# Reshaping a minibinder against a Bacillales nitroreductase

The surface covered by this minibinder was a patchwork of loops and short helical stretches on a putative NAD(P)H nitroreductase from Bacillales, mixing charged side chains with prolines, glycines and exposed backbone. All structures and outcomes here came from a structural model, so they are plausible predictions that no measurement has checked.

Target sequence: MTLWNRSGRMADLIMERRSIRQFKSDPISQELLMHLLNVAVWAPTHGVREPWRFILYKDEARRELAHAMLKASTPEERGHYTQSKVDYFMNIPFHIVVVQIEDPRQRQWDEDYAAVCCWIQTFQLAAWEEGLGVVWKTNPFIYHPAFREAVNVQGGEKIVGLLHVGYPEKIPAPRPRTDASQFLTIHEE

Starting binder, 86 residues: SEKFKRKYAQANLDAKLLKARGLGKIKALEDVIAATAGKDSKDSKEKRFNSQGDLATTKENWKVLQEKMKAHFKQIAKEEEEDANN

A model of the two together, with the target as the first chain:
Amino acid sequence: MTLWNRSGRMADLIMERRSIRQFKSDPISQELLMHLLNVAVWAPTHGVREPWRFILYKDEARRELAHAMLKASTPEERGHYTQSKVDYFMNIPFHIVVVQIEDPRQRQWDEDYAAVCCWIQTFQLAAWEEGLGVVWKTNPFIYHPAFREAVNVQGGEKIVGLLHVGYPEKIPAPRPRTDASQFLTIHEE
Amino acid sequence: SEKFKRKYAQANLDAKLLKARGLGKIKALEDVIAATAGKDSKDSKEKRFNSQGDLATTKENWKVLQEKMKAHFKQIAKEEEEDANN
């Protein structure tokens, strides 16, 4: 008997979770957010290095985050889209800038990047269990020095993602997955 | 001794790879910026803008990571000195 024979609630949670792009404006309690953050730090990390930090934007500070994104846009795009971008960020109750602390050694860097991605997925699953949706964004502006400076991300750090977090307004239909066998090579002899 | 020889050998390899990655990425981004220079299409303007930002970030990160790599060498030397004194 092994634990893998106990498929059920966790498997369903993983398969049912959706990236959410349309959110209700309902607030998320600070207590719930802190709970989810404390669950997510249990994501595996080599040598318990914990190569991450998080920058949370809520309430009026979301306006600052929207302006940080606009600083990393061309002047033309800034002029045409400022209010719609601010409204987008202000209509989502919570945002998280997820940061990797970079190691100069390639193996450690790769392991640390993987750990931060595990943190993000663990957070997304824990949030989904509590009825919260997440989308993990990696738009080009998160790499731009104007955005990085505005959110206090320093040299030697990578923004791995910008998370938008809220109660789902719409839950999209699932998209099918290719059977795992099509990615599998088995060596038995 | 052989423990620290292996640590220095790995650190030397890491430093060489860090240098090669930085130079390669900077060159690639400079080439994109040059190839899109003076072009006015939306796609070319966006690619040039994003590459210019990425270049600036890449240079700053590479500088900081080289400093962290130097600190790593100093830490190995400190551990070697402490080990020899015990």
């Amino acid at each position: 008997m092994t634990l893998w024979n106990r498929s059920g609630r966790m498997a369903d949670l993983i398969m049912e979770r959706r990236s959410i792009r349309q959110f209700k404006s309902d607030p998320i309690s600070q207590e719930l957010l802190m709970h989810l953050l404390n669950v997510a730090v249990w994501a595996p990390t080599h040598g318990v290095r914990e190569p991450w930090r998080f920058i949370l934007y809520k309430d009026e500070a979301r306006r600052e985050l929207a302006h940080a994104m606009l600083k990393a846009s061309t002047p033309e795009e800034r002029g045409h889209y400022t209010q719609s971008k601010v409204d987008y960020f202000m209509n989502i109750p919570f945002h998280i800038v997820v940061v990797q602390i970079e190691d100069p050694r390639q193996r450690q860097w790769d392991e640390d990047y993987a750990a931060v991605c595990c943190w993000i997925q663990t957070f997304q699953l824990a949030a989904w269990e509590e009825g919260l949706g997440v989308v993990w964004k990696t738009n080009p502006f998160i790499y731009h020095p104007a955005f990085r400076e505005a959110v206090n991300v320093q040299g030697g750090e990578k923004i791995v993602g910008l998370l938008h977090v809220g109660y789902p307004e719409k839950i999209p239909a699932p998209r099918p997955r290719t059977d795992a066998s099509q990615f599998l090579t088995i060596h038995e002899e | 001794s052989e423990k620290f020889k292996r640590k220095y050998a790995q650190a030397n390899l890491d430093a060489k790879l860090l240098k090669a990655r930085g130079l390669g990425k900077i060159k690639a981004l400079e080439d994109v910026i040059a190839a899109t220079a003076g072009k006015d299409s939306k796609d070319s303007k966006e690619k040039r803008f994003n590459s210019q930002g990425d270049l600036a970030t890449t240079k700053e990160n590479w500088k900081v990571l080289q400093e962290k790599m130097k600190a790593h060498f100093k830490q190995i030397a400190k551990e070697e000195e402490e080990d020899a004194n015990n």

The binder's second helix supplied most of the contacts, while its first reached the target's Arg105 and Gln106. Each variant was built on, and compared with, the best design up to that point, called the working design.

## 1. p.Gln75Glu

This swap brought a predicted gain, and the variant became the working design. Neither side chain at this second-helix position steadily touched the target. Elsewhere, binder Glu60 settled against target Gly155, but the contacts offered no direct explanation.

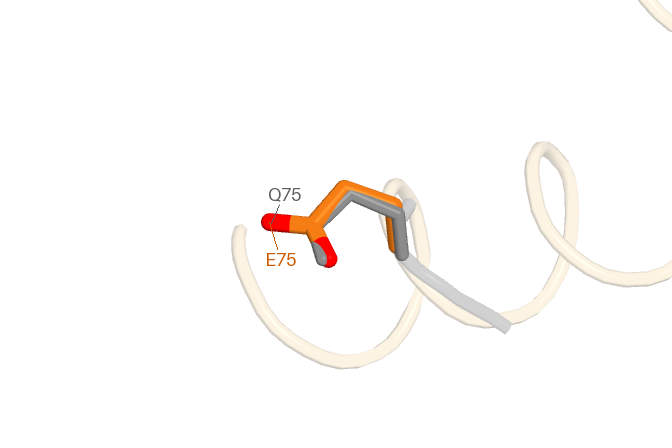
The p.Gln75Glu swap, with the old side chain gray and the new one orange; target residues, blue in close-ups, were too distant to draw. Throughout, dashed lines are the polar contacts of just the one model drawn; the text counts only contacts that most of the models share.

## 2. p.Arg21Tyr

The predicted loss was large. From the first helix, binder Arg21 had lain against target Gln106 and hydrogen-bonded to it, whereas tyrosine only grazed it. A stiff ring probably could not match the reach of arginine's flexible, donor-rich side chain.

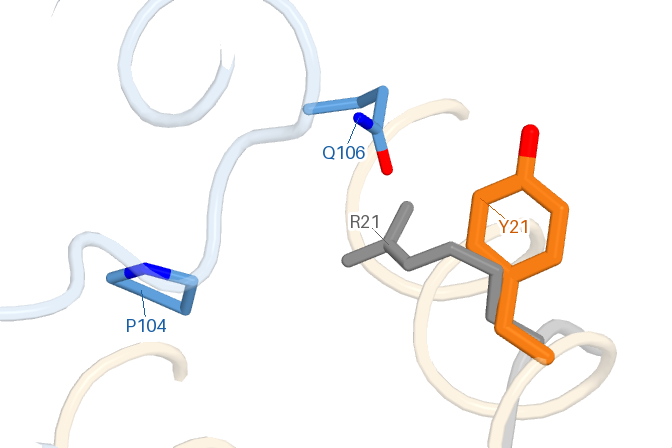
The p.Arg21Tyr swap beside target Pro104 and Gln106.

## 3. p.Glu46Asp/p.Lys68Arg

Together, these second-helix swaps produced a large predicted loss. Binder Glu46 had sat near the like-charged target Glu77; the shorter aspartate merely brushed target Thr74. Arginine preserved binder Lys68's hydrogen bond to the target's Glu102 backbone and its contact with Pro104, and added a backbone bond and packing at Gly156. These contacts did not explain the loss, and neither swap could be singled out.

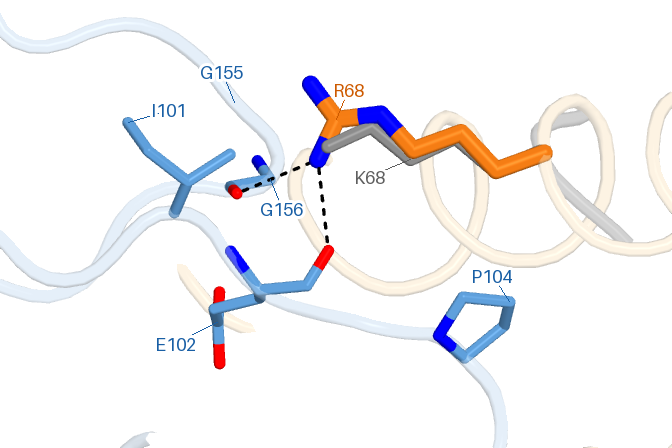
The p.Lys68Arg swap near target Glu102, Pro104 and Gly156.

## 4. p.Val64His/p.His72Arg

A predicted loss followed. Binder Val64 had covered target Gly155 and Gly156, but the bulkier histidine met only Gly155. Binder His72 had rested against target Arg105, where arginine now put two positive charges close together. Binder Glu60 also left Gly155, while Asn61 gained a bond to the target's Glu157 backbone. Poorer fit, repulsion or both may have been responsible.

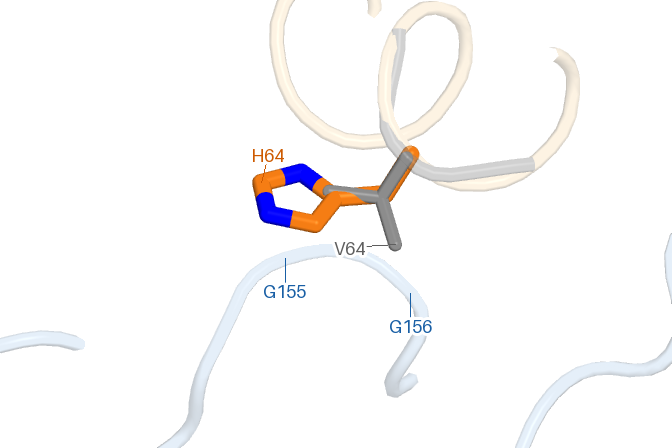
The p.Val64His swap beside target Gly155 and Gly156.

## 5. p.Asn61Leu/p.Leu65Glu

This pair gave a large predicted loss, and the binder could not be placed reliably. In mid-helix, binder Asn61 had hydrogen-bonded to target Glu102, Arg148 and the Gly156 backbone, which a leucine side chain cannot do. Binder Leu65 had leaned on target Glu102 and Pro104, so glutamate there risked setting acid against acid. Either change could have hurt.

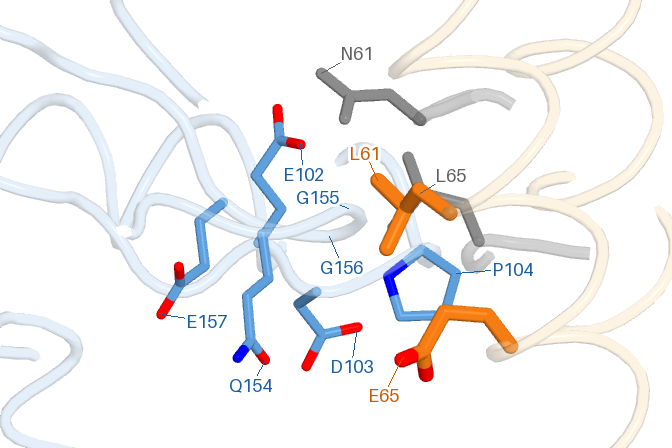
The p.Asn61Leu/p.Leu65Glu swaps near target Glu102, Pro104 and Gly156.

## 6. p.Lys68Tyr

On its own, this swap caused a large predicted loss. Tyrosine stayed against target Pro104 but gave up lysine's hydrogen bond to the target's Glu102 backbone. The site seemed to need a well-placed donor as well as packing.

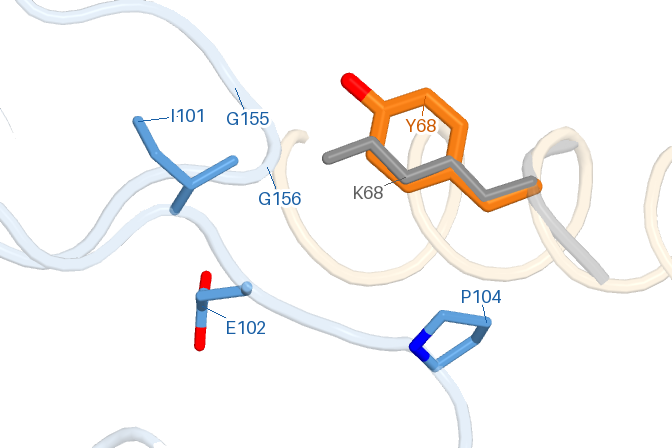
The p.Lys68Tyr swap near target Glu102 and Pro104.

## 7. p.Leu18Thr/p.Asn61Gly

The result was a large predicted loss, with the binding position left uncertain. Binder Leu18, in the first helix, had only skimmed target Pro104. Glycine removed the amide behind binder Asn61's hydrogen bonds and may have loosened the helix. That made it the likelier cause, although the two swaps were not separated.

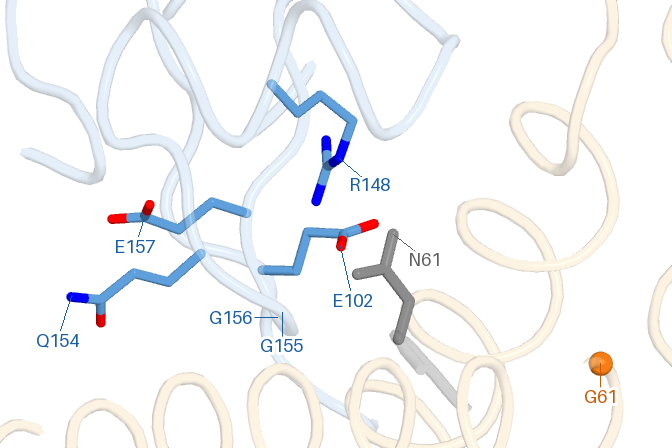
The p.Asn61Gly swap, overlaid on the earlier design's pose, near target Glu102, Arg148 and Gly156.

## 8. p.Arg21Leu/p.Met69Leu

These swaps led to a large predicted loss and no dependable binding arrangement. Leucine could not supply binder Arg21's hydrogen bond to target Gln106, echoing variant 2. Binder Met69 had lain along target Pro104 and Arg105, where a branched leucine might fit differently, but its share of the loss was unknown.

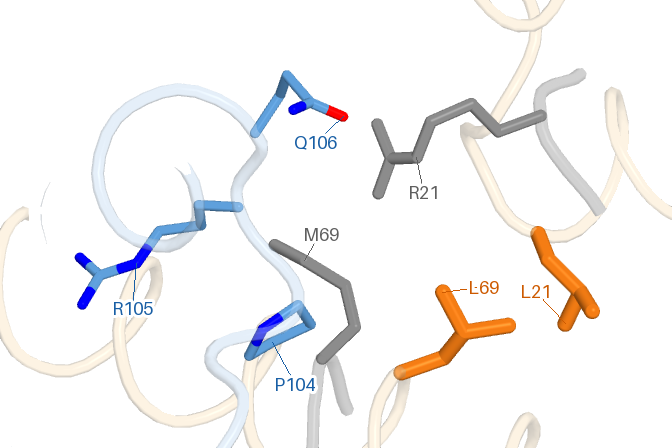
The p.Arg21Leu/p.Met69Leu swaps, overlaid on the earlier design's pose, near target Pro104, Arg105 and Gln106.

## 9. p.Lys68Glu

Reversing this charge meant a predicted loss. Glutamate still touched target Pro104, but the bond to the target's Glu102 backbone disappeared. Lysine's amino group can donate a hydrogen bond to a backbone carbonyl, which a carboxylate cannot.

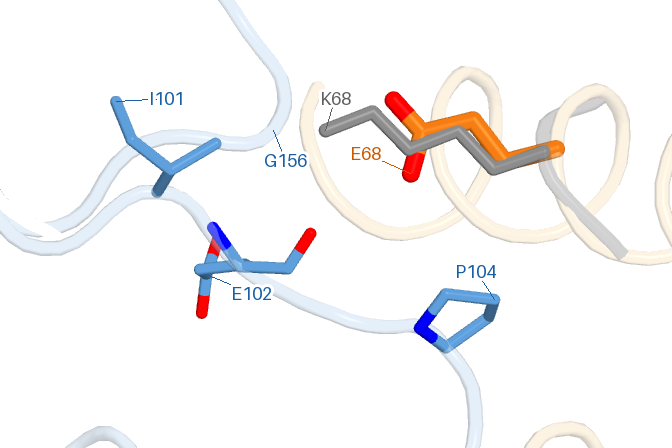
The p.Lys68Glu swap near target Glu102 and Pro104.

## 10. p.Phe49Tyr/p.Glu60Lys

The combination came out as a predicted loss. Binder Phe49, in the second helix, had nestled among target Ala72, Ser73, Thr74 and His144. Tyrosine retained all four and added a hydrogen bond to the Ser73 backbone, while binder Lys60 touched target Gly155 as glutamate had. Nothing in these contacts accounted for the decline.

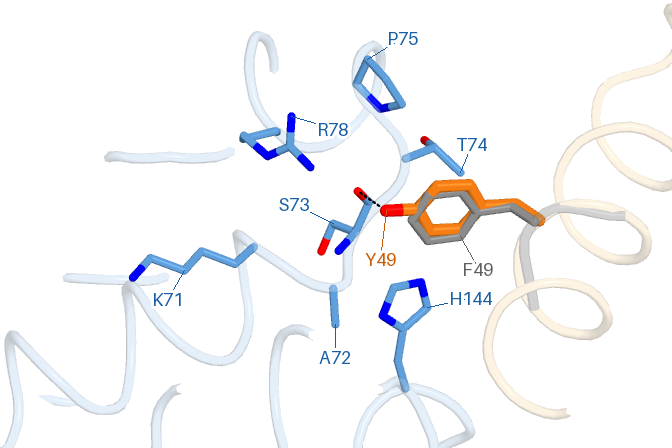
The p.Phe49Tyr swap among target Ala72, Ser73, Thr74 and His144.

## 11. p.Ala84Asp

Here the model returned a predicted loss. Neither residue, near the end of the binder's second helix, made steady target contact. Aspartate suits helices less well than alanine, so the cost may have arisen within the binder.

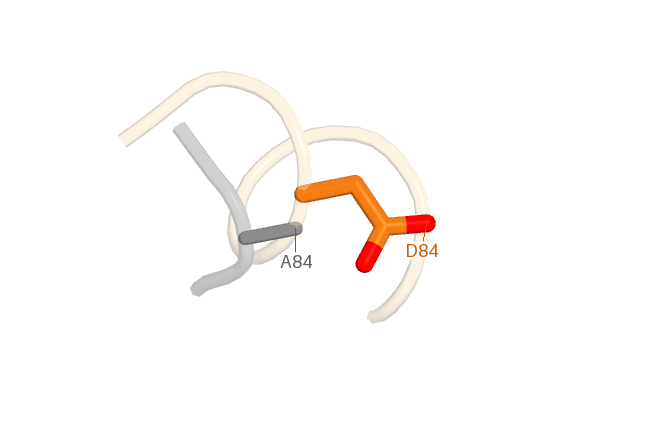
The p.Ala84Asp swap, with no target residue near enough to draw.

## 12. p.Leu23Glu

The prediction was essentially unchanged, and the swap was not adopted. This first-helix position had no lasting target contact with either side chain, consistent with its tolerance of a new charge.

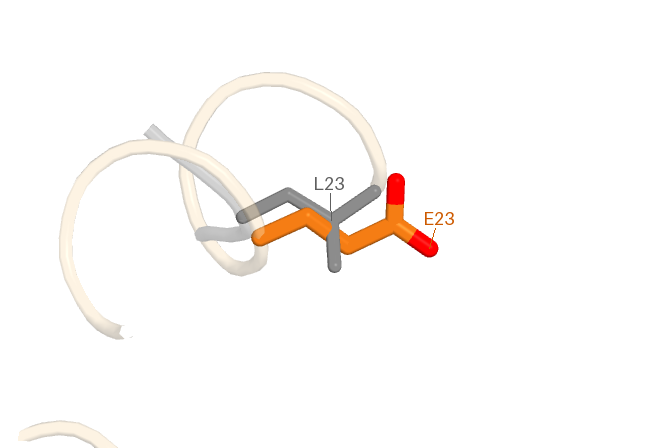
The p.Leu23Glu swap, with no target residue in drawing range.

## 13. p.Leu23Glu/p.Glu46Arg

This pairing earned a predicted gain, and both swaps entered the working design. Binder Glu23 again made no steady contact. At binder position 46, arginine replaced a like-charge encounter with a salt bridge to target Glu77. Since p.Leu23Glu alone had been neutral, the charge reversal was the likely source of the gain.

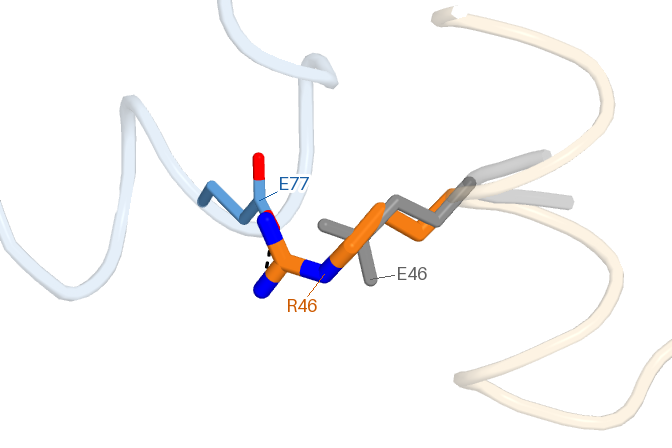
The p.Glu46Arg swap beside target Glu77.

## 14. p.Phe49Tyr

Tried alone, this swap registered a predicted loss. Tyrosine again kept phenylalanine's four target neighbors and bonded to the target's Ser73 backbone, so it might also have accounted for variant 10. The contacts left the reason open, though partly burying a hydroxyl can cost more than one hydrogen bond repays.

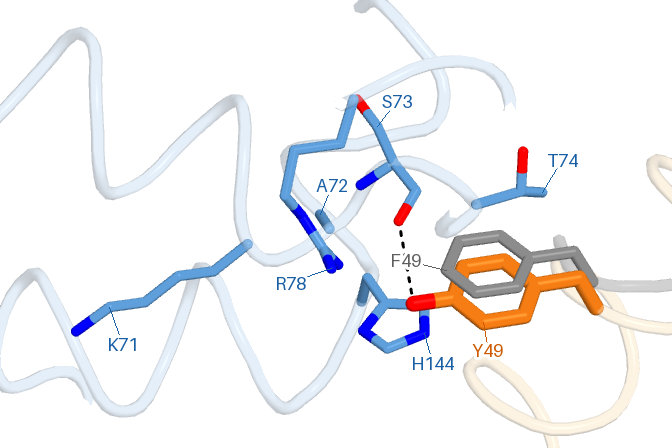
The p.Phe49Tyr swap near target Ala72, Ser73, Thr74 and His144.

## 15. p.Lys68Glu

In the updated working design, this swap incurred a large predicted loss. As before, contact with target Pro104 survived and the bond to the target's Glu102 backbone did not. Binder Asn61 picked up a hydrogen bond to Glu102, apparently too little to compensate.

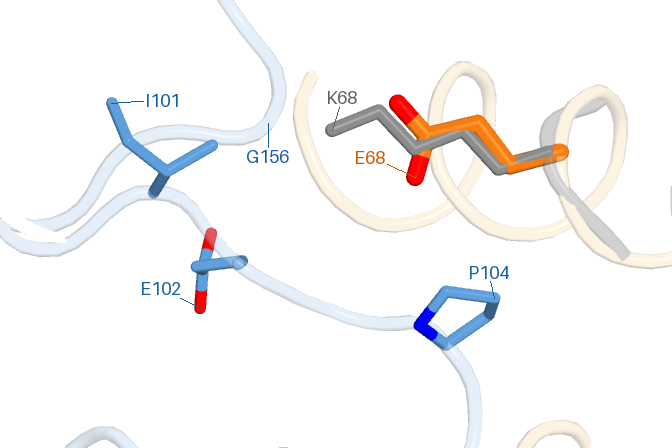
The p.Lys68Glu swap beside target Ile101, Glu102, Pro104 and Gly156.

## 16. p.Asp54Glu

Lengthening this side chain yielded a predicted gain, and the swap was carried forward. Binder Asp54, in the second helix, had made no steady target contact, but glutamate reached target Tyr143. Binder Asn61 also gained hydrogen bonds to target Glu102 and the Glu157 backbone. One extra methylene probably supplied the needed reach and may have helped seat the helix.

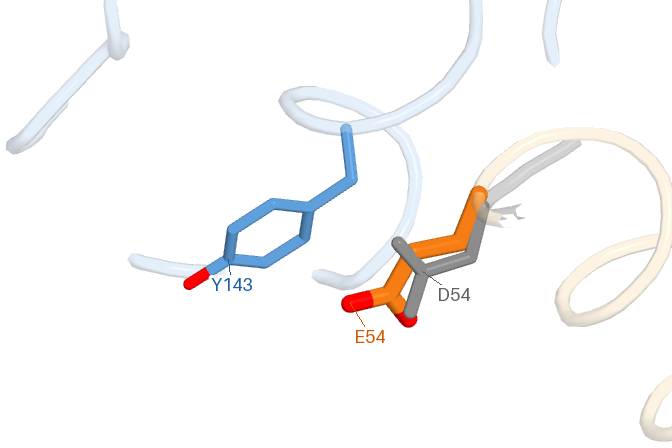
The p.Asp54Glu swap beside target Tyr143.

## 17. p.Lys68Phe

Phenylalanine delivered a predicted loss. Its ring met target Pro104 but had no donor for the target's Glu102 backbone, and binder Asn61 lost its bond to the target's Glu157 backbone. Once more, packing alone seemed insufficient.

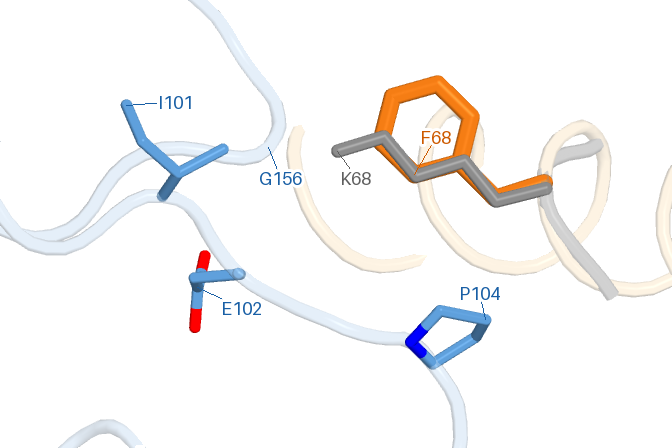
The p.Lys68Phe swap near target Glu102 and Pro104.

## What this target wants from a binder

Variant 16 was the best overall, carrying p.Leu23Glu/p.Glu46Arg/p.Asp54Glu/p.Gln75Glu. It showed a large predicted gain over the start, with a confidently modelled interface.

Final binder: SEKFKRKYAQANLDAKLLKARGEGKIKALEDVIAATAGKDSKDSKRKRFNSQGELATTKENWKVLQEKMKAHFKEIAKEEEEDANN

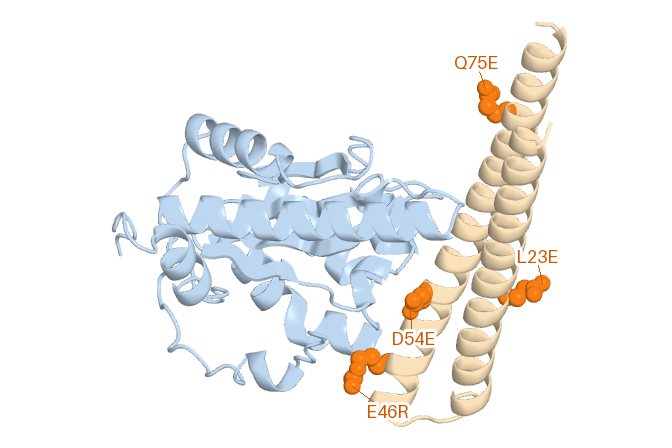
The final complex, with the target pale blue, the binder pale orange and side chains that differ from the start as orange spheres.

The predictions favored binder Arg46 opposite target Glu77, Phe49's plain ring between target Ala72–Thr74 and His144, and Glu54 long enough to reach target Tyr143. They also favored two flexible donors: binder Arg21 for target Gln106, and binder Lys68 for the target's Glu102 backbone.

At the center, binder Asn61 bonded to target Glu102, Arg148 and the Gly156 and Glu157 backbones. Around it, binder Val64 covered the target's glycine pair, Leu65 and Met69 met target Pro104, and His72 met target Arg105. A small amide flanked by such packing residues looked worth keeping, though these positions were only changed in paired swaps.

On the binder, the predictions argued against rings or an acid at 68, tyrosine at 21 or 49, aspartate at 84 and, less certainly, a positive charge facing target Arg105. Extra hydrogen bonds did not guarantee a predicted gain; the better guide was to match charge and reach while preserving the existing backbone bonds.